# Mutational analysis of a nanobody directed against a YafQ family toxin

The starting design is a 120-residue nanobody (VHH) modelled against a largely helical surface of its target, a YafQ family toxin from a type II toxin-antitoxin system of Gammaproteobacteria.

Target sequence: MAKGSKKNSKGKDAPKRPAELLPRKLDYTSQFARSWERYNKAGRYDLSQIREVCQYLVWRMPLPAQYRDHELAGKPWMGHRELHLDGDFLLVYQRNEEKNLIMLIDIGTHSELFG

Starting design: QVQLQESGGGLVQPGGSLRLSCAASGFTFGDYWMYWVRQAPEKGLEWVSTIYPGDGKTYYKDSVKGRFTVSRDNAKNTLYLQMNSLKPEDAAQYYCATTELRGLRLKYYRGQGTQVTVSS

Co-folded model of the target and the binder:
Amino acid sequence: MAKGSKKNSKGKDAPKRPAELLPRKLDYTSQFARSWERYNKAGRYDLSQIREVCQYLVWRMPLPAQYRDHELAGKPWMGHRELHLDGDFLLVYQRNEEKNLIMLIDIGTHSELFG
Amino acid sequence: QVQLQESGGGLVQPGGSLRLSCAASGFTFGDYWMYWVRQAPEKGLEWVSTIYPGDGKTYYKDSVKGRFTVSRDNAKNTLYLQMNSLKPEDAAQYYCATTELRGLRLKYYRGQGTQVTVSS
Repeated sequence: MAKGSKKNSKGKDAPKRPAELLPRKLDYTSQFARSWERYNKAGRYDLSQIREVCQYLVWRMPLPAQYRDHELAGKPWMGHRELHLDGDFLLVYQRNEEKNLIMLIDIGTHSELFG
Repeated sequence: QVQLQESGGGLVQPGGSLRLSCAASGFTFGDYWMYWVRQAPEKGLEWVSTIYPGDGKTYYKDSVKGRFTVSRDNAKNTLYLQMNSLKPEDAAQYYCATTELRGLRLKYYRGQGTQVTVSS
């Protein structure tokens, strides 16, 4: 895990603030907001799972295996992660450890996001 | 106004037990995910346990699984943590906490905590 391999040399200069580790902050992009509104109006997928996933992510709880959370590779997705909400419905997000932040990037089907 | 008040901490020997309580008010307690977190001296907050709303499904950090039991009494608006087989590594200030999601905006609430000390 890359988090556990960081050198302690920065610890001397950085303040230790327990609240920065739990819970993480939560934010989202304009693209996520537009996609969320579109899917929410369409009613095809249950968006309540996104709220559940956010609880896991902000509290640093292990995600259940069914979400198949994993890192994305290749441009433009380097540094992004995806997980599976229901069938081919995906959440793309980033963990910004420097800012103690979960950033929701987009939701959609695999073909819509990557196609 | 959301209020959370922990109690039940104290000094125990290794192998001992304690039961923590968290009195909640200012929100519909049964609808919320409730959390126990803890903080040892000079360390960050550590997630310990979660209890879901509704069916009350529970989830635990691996190091406490089998020793700690989280439960809730929605009629009394009270969250509990039964801690058995306590180890020196469990010594910490324990907090109950919850989050509120309004849309996707997260708001965090935490009590003042209660101290658990484990010493031989």

Residues are numbered sequentially along each chain, without an antibody numbering scheme. All structures and effects on binding are a prediction model's plausible estimates, and none has been measured.

The interface centres on the target helix bearing Gln55 and Trp59. Binder residues Tyr35, Val37, Ala97, Thr99 and Tyr108 surround the tryptophan, while Tyr35 and Thr99 hydrogen-bond to the glutamine. On one side, the binder's CDR2 loop and framework Trp47 cover target Tyr56, Met61 and Pro62. On the other, CDR3 lays its leucines across a mostly nonpolar surface that includes target Leu26, Tyr28, Phe32 and Val58. Each design below is made from the running best, initially this starting design, and compared with it.

## 1. Y35D

For Y35D, the model expects binding to fall steeply. Tyr35, in CDR1, rests against target Trp59 and hydrogen-bonds to both it and Gln55. With aspartate here, the binder cannot be placed reliably on the target. A plausible cause is the cost of burying a charge beside the indole ring. Tyr35 is retained.

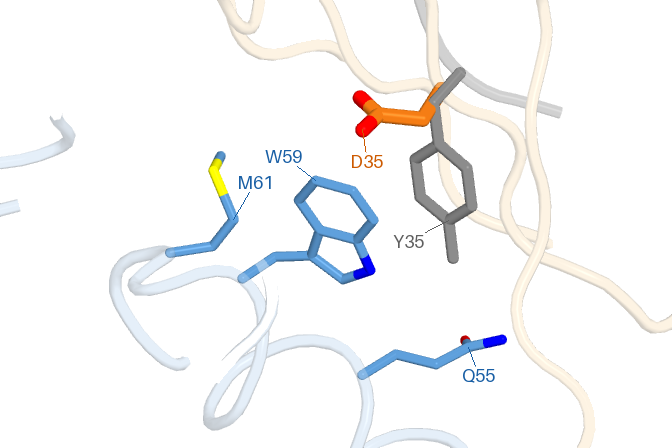
Y35D with target Gln55, Trp59 and Met61, showing the old side chain in gray, the new one in orange and the target residues in blue. Throughout, dashed lines are the polar contacts of just the one model drawn; a bond that most other predictions lack is treated as absent in the text.

## 2. Y32F

By the model's reckoning, the Y32F variant is about as good a binder as the running best. This CDR1 position makes no lasting contact with the target as either tyrosine or phenylalanine, so the hydroxyl appears to matter little. The mutation is not carried forward.

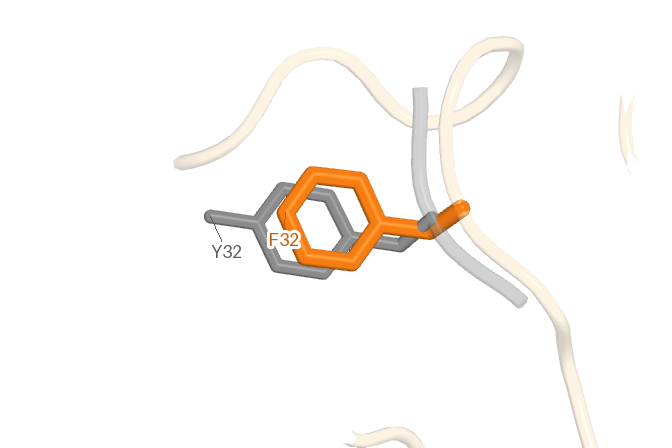
Y32F, with no target residue near enough to be drawn.

## 3. G103Y

Our calculations indicate that G103Y is roughly neutral toward complex formation. Gly103, in CDR3, only grazes target Arg51, and the tyrosine only grazes target Tyr28. Elsewhere, binder Tyr35 loses its hydrogen bond to target Trp59. The added ring apparently finds little surface to bury, and glycine stays.

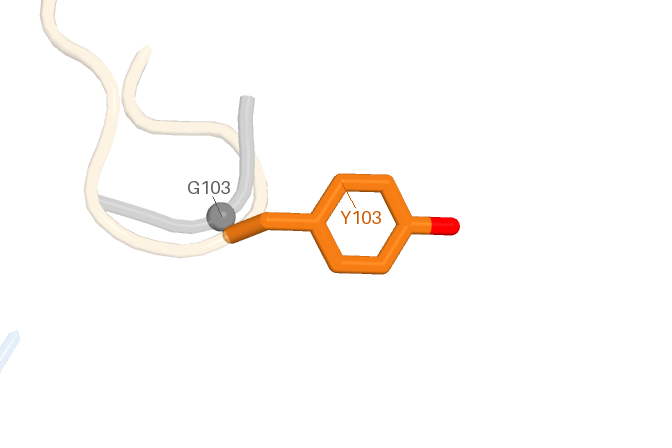
G103Y, with no target residue within drawing distance.

## 4. W33Y, L106F and Y108F

The predicted grip of the W33Y, L106F and Y108F variant on the target loosens. Binder Trp33 lies against target Glu52 and Gln55, whereas the smaller tyrosine scarcely reaches Glu52. In CDR3, Phe106 keeps the leucine's contacts with target Leu26 and Val58 but exchanges Pro23 for Cys54. Binder Phe108 still meets target Pro23 but shifts from Trp59 to Val58, and binder Tyr35 loses its hydrogen bond to Trp59.

Poorer coverage of Gln55 and Trp59 may explain the decline, although it cannot be assigned to any single mutation. None is kept.

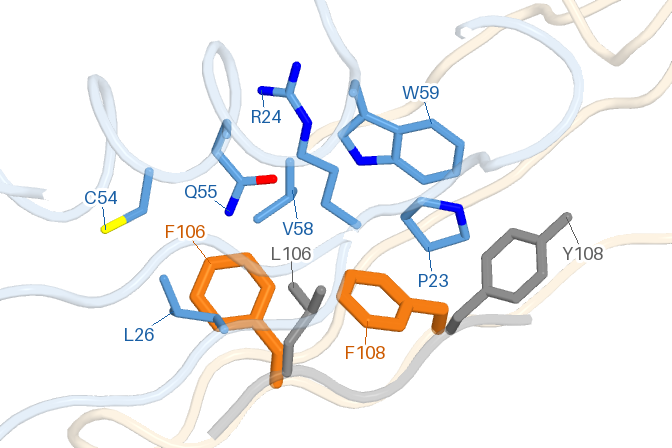
L106F and Y108F among target residues including Pro23, Leu26, Cys54, Val58 and Trp59.

## 5. T50W, T99Y and L104F

With T50W, T99Y and L104F included, the binder is expected to underperform the running best by a wide margin. Beforehand, binder Thr50 touches target Met61, binder Thr99 engages target Gln55 and Trp59, and binder Leu104 meets Tyr28, Phe32 and the target's own Leu104. The variant yields no dependable bound structure. All three side chains grow, so crowding is a reasonable guess, but their effects cannot be separated. The set is discarded.

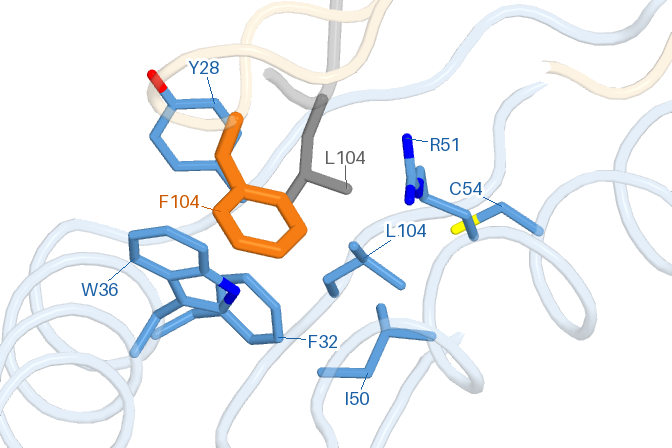
L104F on the binder, facing target residues including Tyr28, Phe32, Trp36 and Ile50.

## 6. W33Y, K107R and Y108F

For W33Y, K107R and Y108F together, the model expects binding to fall sharply. In the running best, Trp33 covers target Glu52 and Gln55, Tyr108 covers target Pro23 and Trp59, and Lys107 has no stable partner on the target. The variant's placement is too uncertain for its contacts to be read.

Design 4 shares W33Y and Y108F, which casts suspicion on that pair without isolating either. The contacts do not explain why this combination fares so poorly, and it is dropped.

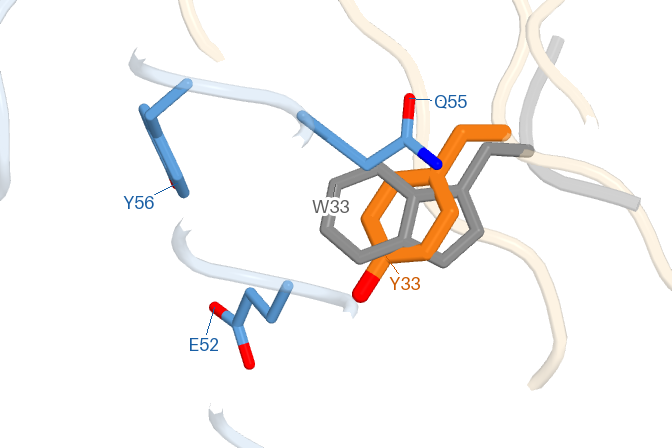
W33Y beside target Glu52, Gln55 and Tyr56.

## 7. Y35N

By the model's reckoning, the Y35N variant binds about as well as the running best. Asparagine stays against target Trp59 but makes neither of the tyrosine's hydrogen bonds. Meanwhile, binder Leu101 gains contact with target Leu26 and Cys54, and binder Leu106 leaves target Pro23.

Asparagine closely resembles aspartate in size, so the contrast with design 1 suggests that charge, more than lost bulk, causes the penalty there. The running best is unchanged.

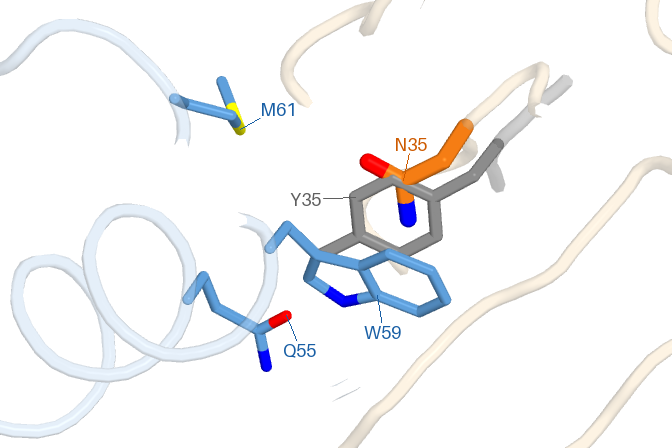
Y35N beside target Gln55, Trp59 and Met61.

## 8. Y35F

Our calculations indicate that Y35F has little effect on complex formation. Removing the hydroxyl eliminates the hydrogen bonds to target Gln55 and Trp59, while the ring remains against Trp59. Those bonds seem to add little, perhaps because they only repay the cost of taking the hydroxyl out of water. Tyrosine stays.

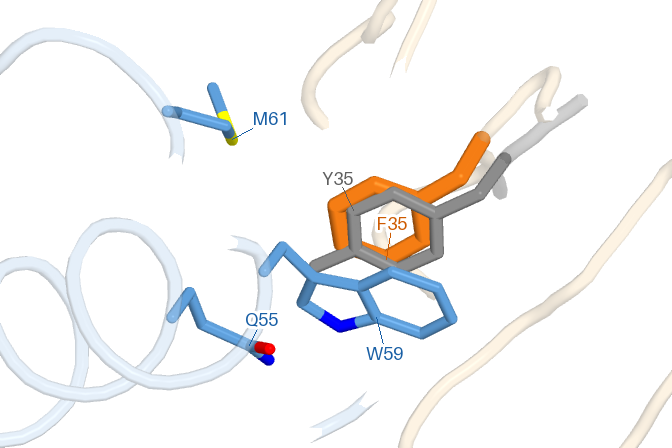
Y35F beside target Gln55, Trp59 and Met61.

## 9. L104D

The modelled grip of the L104D variant loosens. The binder's leucine sits in a hydrophobic patch formed by target Tyr28, Phe32 and Leu104. Aspartate keeps only Tyr28, to which it adds a hydrogen bond. Binder Tyr35 also loses its bond to target Trp59, and binder Leu106 its contact with target Pro23. The new polar interaction apparently cannot make up for the lost nonpolar packing, and leucine is retained.

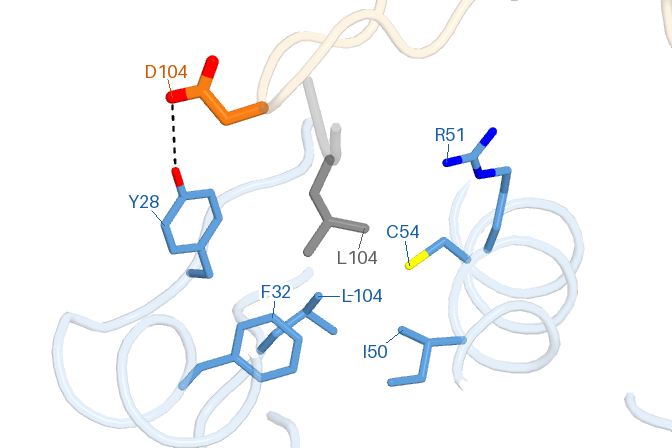
L104D on the binder, with target residues including Tyr28, Phe32, Ile50 and Leu104.

## 10. W33D

With W33D included, the binder is predicted to underperform the running best. The broad indole of Trp33 spans target Glu52 and Gln55, but aspartate merely brushes Gln55. Other losses follow: the hydrogen bond from binder Tyr35 to target Trp59, and the packing of binder Tyr59 and Leu106 against target Tyr56 and Pro23, respectively.

Reduced surface coverage is a likely cause, possibly compounded by repulsion from Glu52. Trp33 remains.

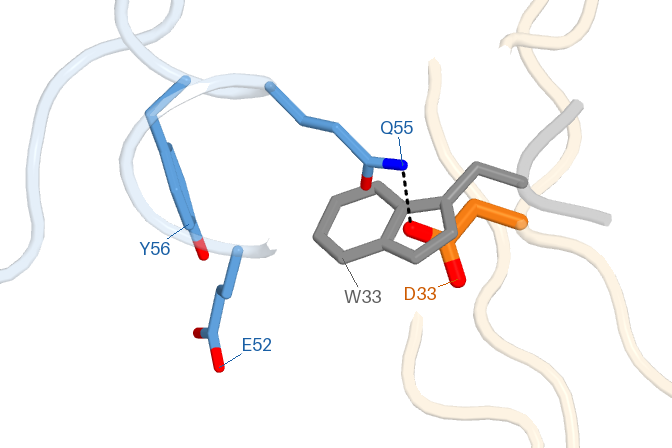
W33D beside target Glu52, Gln55 and Tyr56.

## 11. T99S

For T99S, the model expects binding to rise. Serine preserves the threonine's hydrogen bond to target Gln55 and its packing against Trp59, and adds a hydrogen bond to Trp59. New contacts also appear between binder Tyr35 and target Met61, binder Val37 and target Leu22, and binder Leu101 and target Leu26.

Serine is threonine without its branching methyl group. Removing that group may free the hydroxyl to reorient and let this part of CDR3 settle closer to the helix. This design becomes the running best.

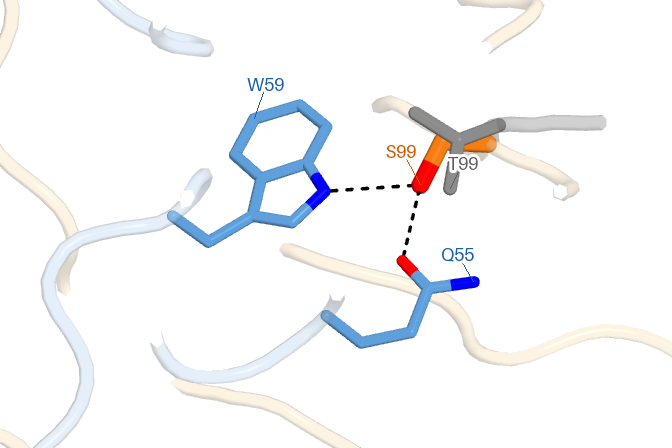
T99S beside target Gln55 and Trp59.

## 12. Y59M

By the model's reckoning, the Y59M variant is a stronger binder than the running best. The binder's Tyr59, in CDR2, lies against target Tyr56 and Met61, and methionine retains both while also reaching Pro62. A flexible, nonpolar chain may follow this uneven junction of helix and loop better than a rigid ring does. Y59M is carried forward with T99S.

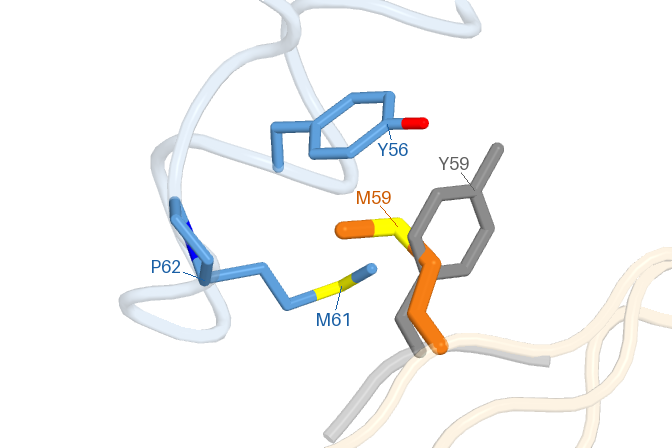
Y59M on the binder, beside target Tyr56, Met61 and Pro62.

## 13. Y35V

Our calculations indicate that Y35V disfavors complex formation. In the current running best, Tyr35 hydrogen-bonds to target Gln55 and touches Trp59 and Met61, and valine keeps only the Trp59 contact. Binder Trp33 also gains target Met61 while losing Tyr56.

Size alone is an incomplete explanation, since the small asparagine is tolerated in design 7. Valine's branching near the backbone may fit poorly, or the ring may matter more now that it reaches Met61. The mutation is not adopted.

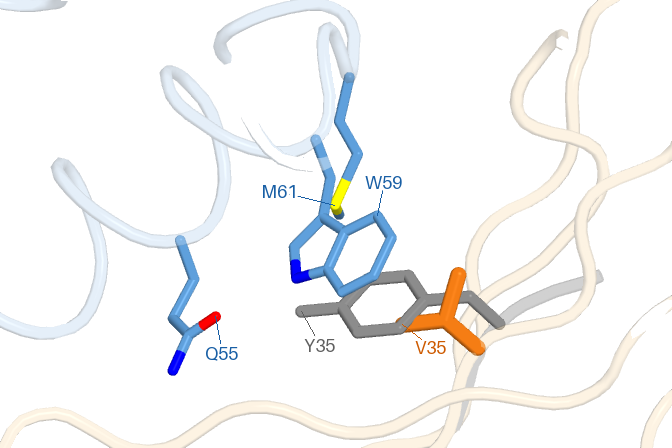
Y35V beside target Gln55, Trp59 and Met61.

## 14. Y35R

The predicted grip of the Y35R variant loosens greatly. Arginine still lies against target Trp59 but gives up the hydrogen bond to Gln55 and the contact with Met61. Binder Val37 parts from target Leu22, while binder Leu106 picks up target Leu26. Taken with Y35D, the result suggests that this site tolerates neither sign of charge. Tyr35 is kept.

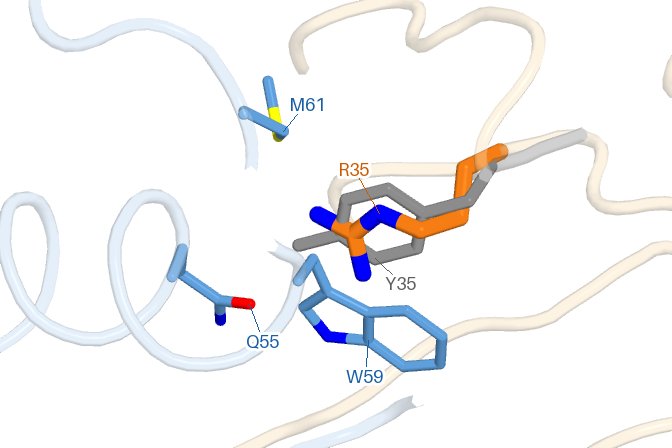
Y35R beside target Gln55, Trp59 and Met61.

## 15. S99L

With S99L included, the binder is expected to fall far short of the running best. Leucine touches target Gln55 and Trp59 but lacks the hydroxyl with which serine can bond to them. Binder Val37 and Leu106 also lose contact with target Leu22 and Pro23, respectively, as though the extra bulk holds the surfaces apart. The predicted preference for serine over both threonine and leucine points to a tight site suited to a small polar group. Ser99 stays.

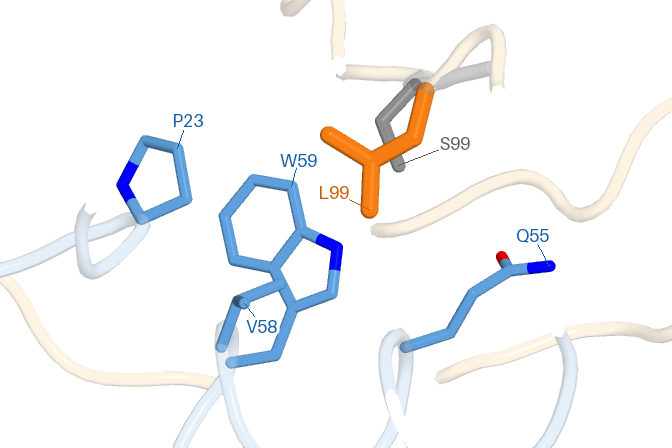
S99L among target Pro23, Gln55, Val58 and Trp59.

## 16. F29I, Y52M and R102P

For F29I, Y52M and R102P together, the model expects binding to rise. Binder positions 29, in CDR1, and 102, in CDR3, have no persistent target contact before or after mutation. In CDR2, the hydrogen bond from Tyr52 to target Tyr56 gives way to a methionine that only skims target Glu52 and Tyr56. Elsewhere, target Met61 gains contact with binder Trp33 and loses it with binder Met59, while binder Leu101 comes against target Gln55.

These contacts do not readily explain the gain. Proline might stiffen CDR3 in a useful shape, but no mutation is tested alone. All three enter the running best.

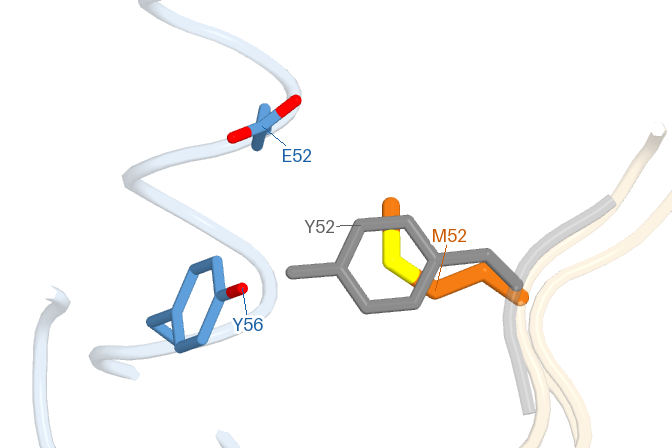
Y52M on the binder, beside target Glu52 and Tyr56.

## 17. Y35F

By the model's reckoning, Y35F in this new background binds about as well as the running best. Phenylalanine loses the hydrogen bond to target Gln55 but keeps the ring against Trp59 and Met61. Target Met61 in turn exchanges its contact with binder Trp33 for one with binder Met59. As in design 8, the hydroxyl appears dispensable, and the running best is unchanged.

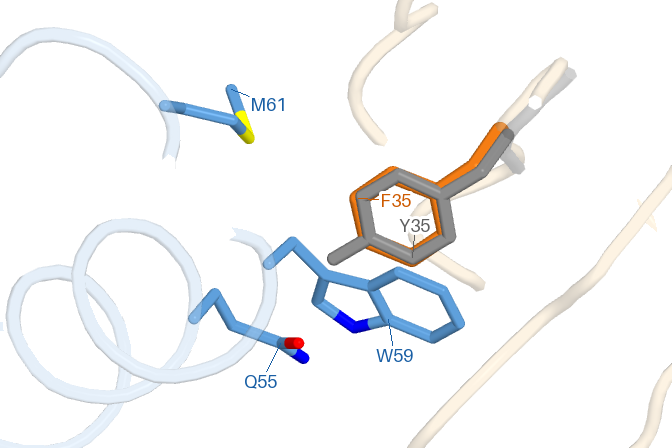
Y35F with neighbouring target residues Gln55, Trp59 and Met61.

## 18. L101F

Our calculations indicate that L101F is approximately neutral toward complex formation. Leu101, in CDR3, lies along target Arg51, Cys54 and Gln55. Phenylalanine keeps these partners, extends to Leu26 and Val58, and adds a backbone hydrogen bond to Arg51. Binder Leu106, however, loses target Val58, so the ring may partly be taking over surface that is already covered. Leucine is retained.

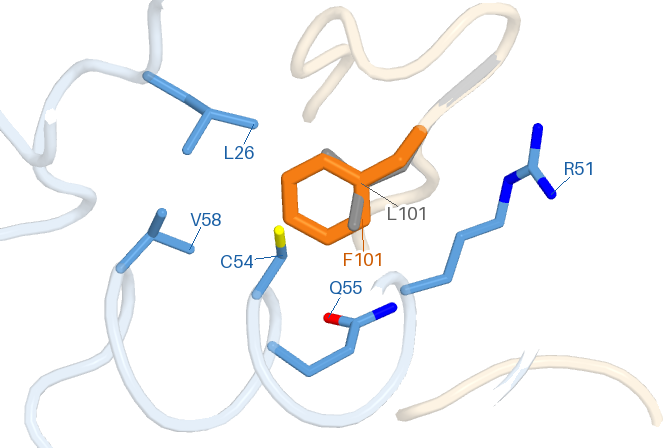
L101F among target Leu26, Arg51, Cys54, Gln55 and Val58.

## The resulting design and the target's preferences

The best design overall is design 16, which carries F29I, Y52M, Y59M, T99S and R102P. It is predicted to bind far better than the starting design, and its interface is modelled with confidence.

Final design: QVQLQESGGGLVQPGGSLRLSCAASGFTIGDYWMYWVRQAPEKGLEWVSTIMPGDGKTMYKDSVKGRFTVSRDNAKNTLYLQMNSLKPEDAAQYYCATSELPGLRLKYYRGQGTQVTVSS

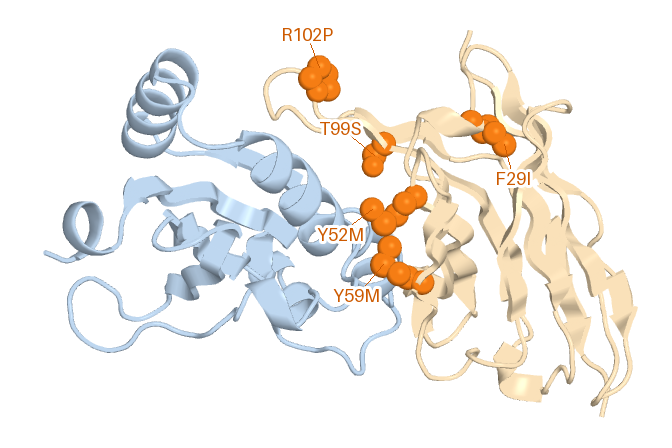
The whole final complex, with the target in pale blue, the binder in pale orange and the side chains that differ from the start as orange spheres.

The predictions favor a binder that fits closely around target Gln55 and Trp59. Binder position 99 does best with serine, which is small and hydrogen-bonds to both. Position 35 favors an uncharged side chain: tyrosine and phenylalanine serve about equally, and asparagine is tolerated in the starting background, although valine does worse in a later one. At position 33, the favored residue is tryptophan, which in the final design spans target Glu52, Gln55, Tyr56 and Met61.

Around this centre, the predictions favor nonpolar packing. Binder Leu104 occupies the patch formed by target Tyr28, Phe32, Trp36 and Ile50, position 101 accepts leucine or phenylalanine, and methionine is preferred to tyrosine at position 59. Binder Leu106 and Tyr108 cover target Pro23, while framework Val37, Leu45 and Trp47 meet the target loops at Leu22, Met61 and Pro62, though none of these binder residues is tested individually.

The predictions argue against charge at binder position 35, aspartate at 33 or 104, and bulk at 99, and they warrant caution about combining W33Y with Y108F. An added contact or hydrogen bond does not by itself improve predicted binding, and is best judged together with what happens to the packing around it.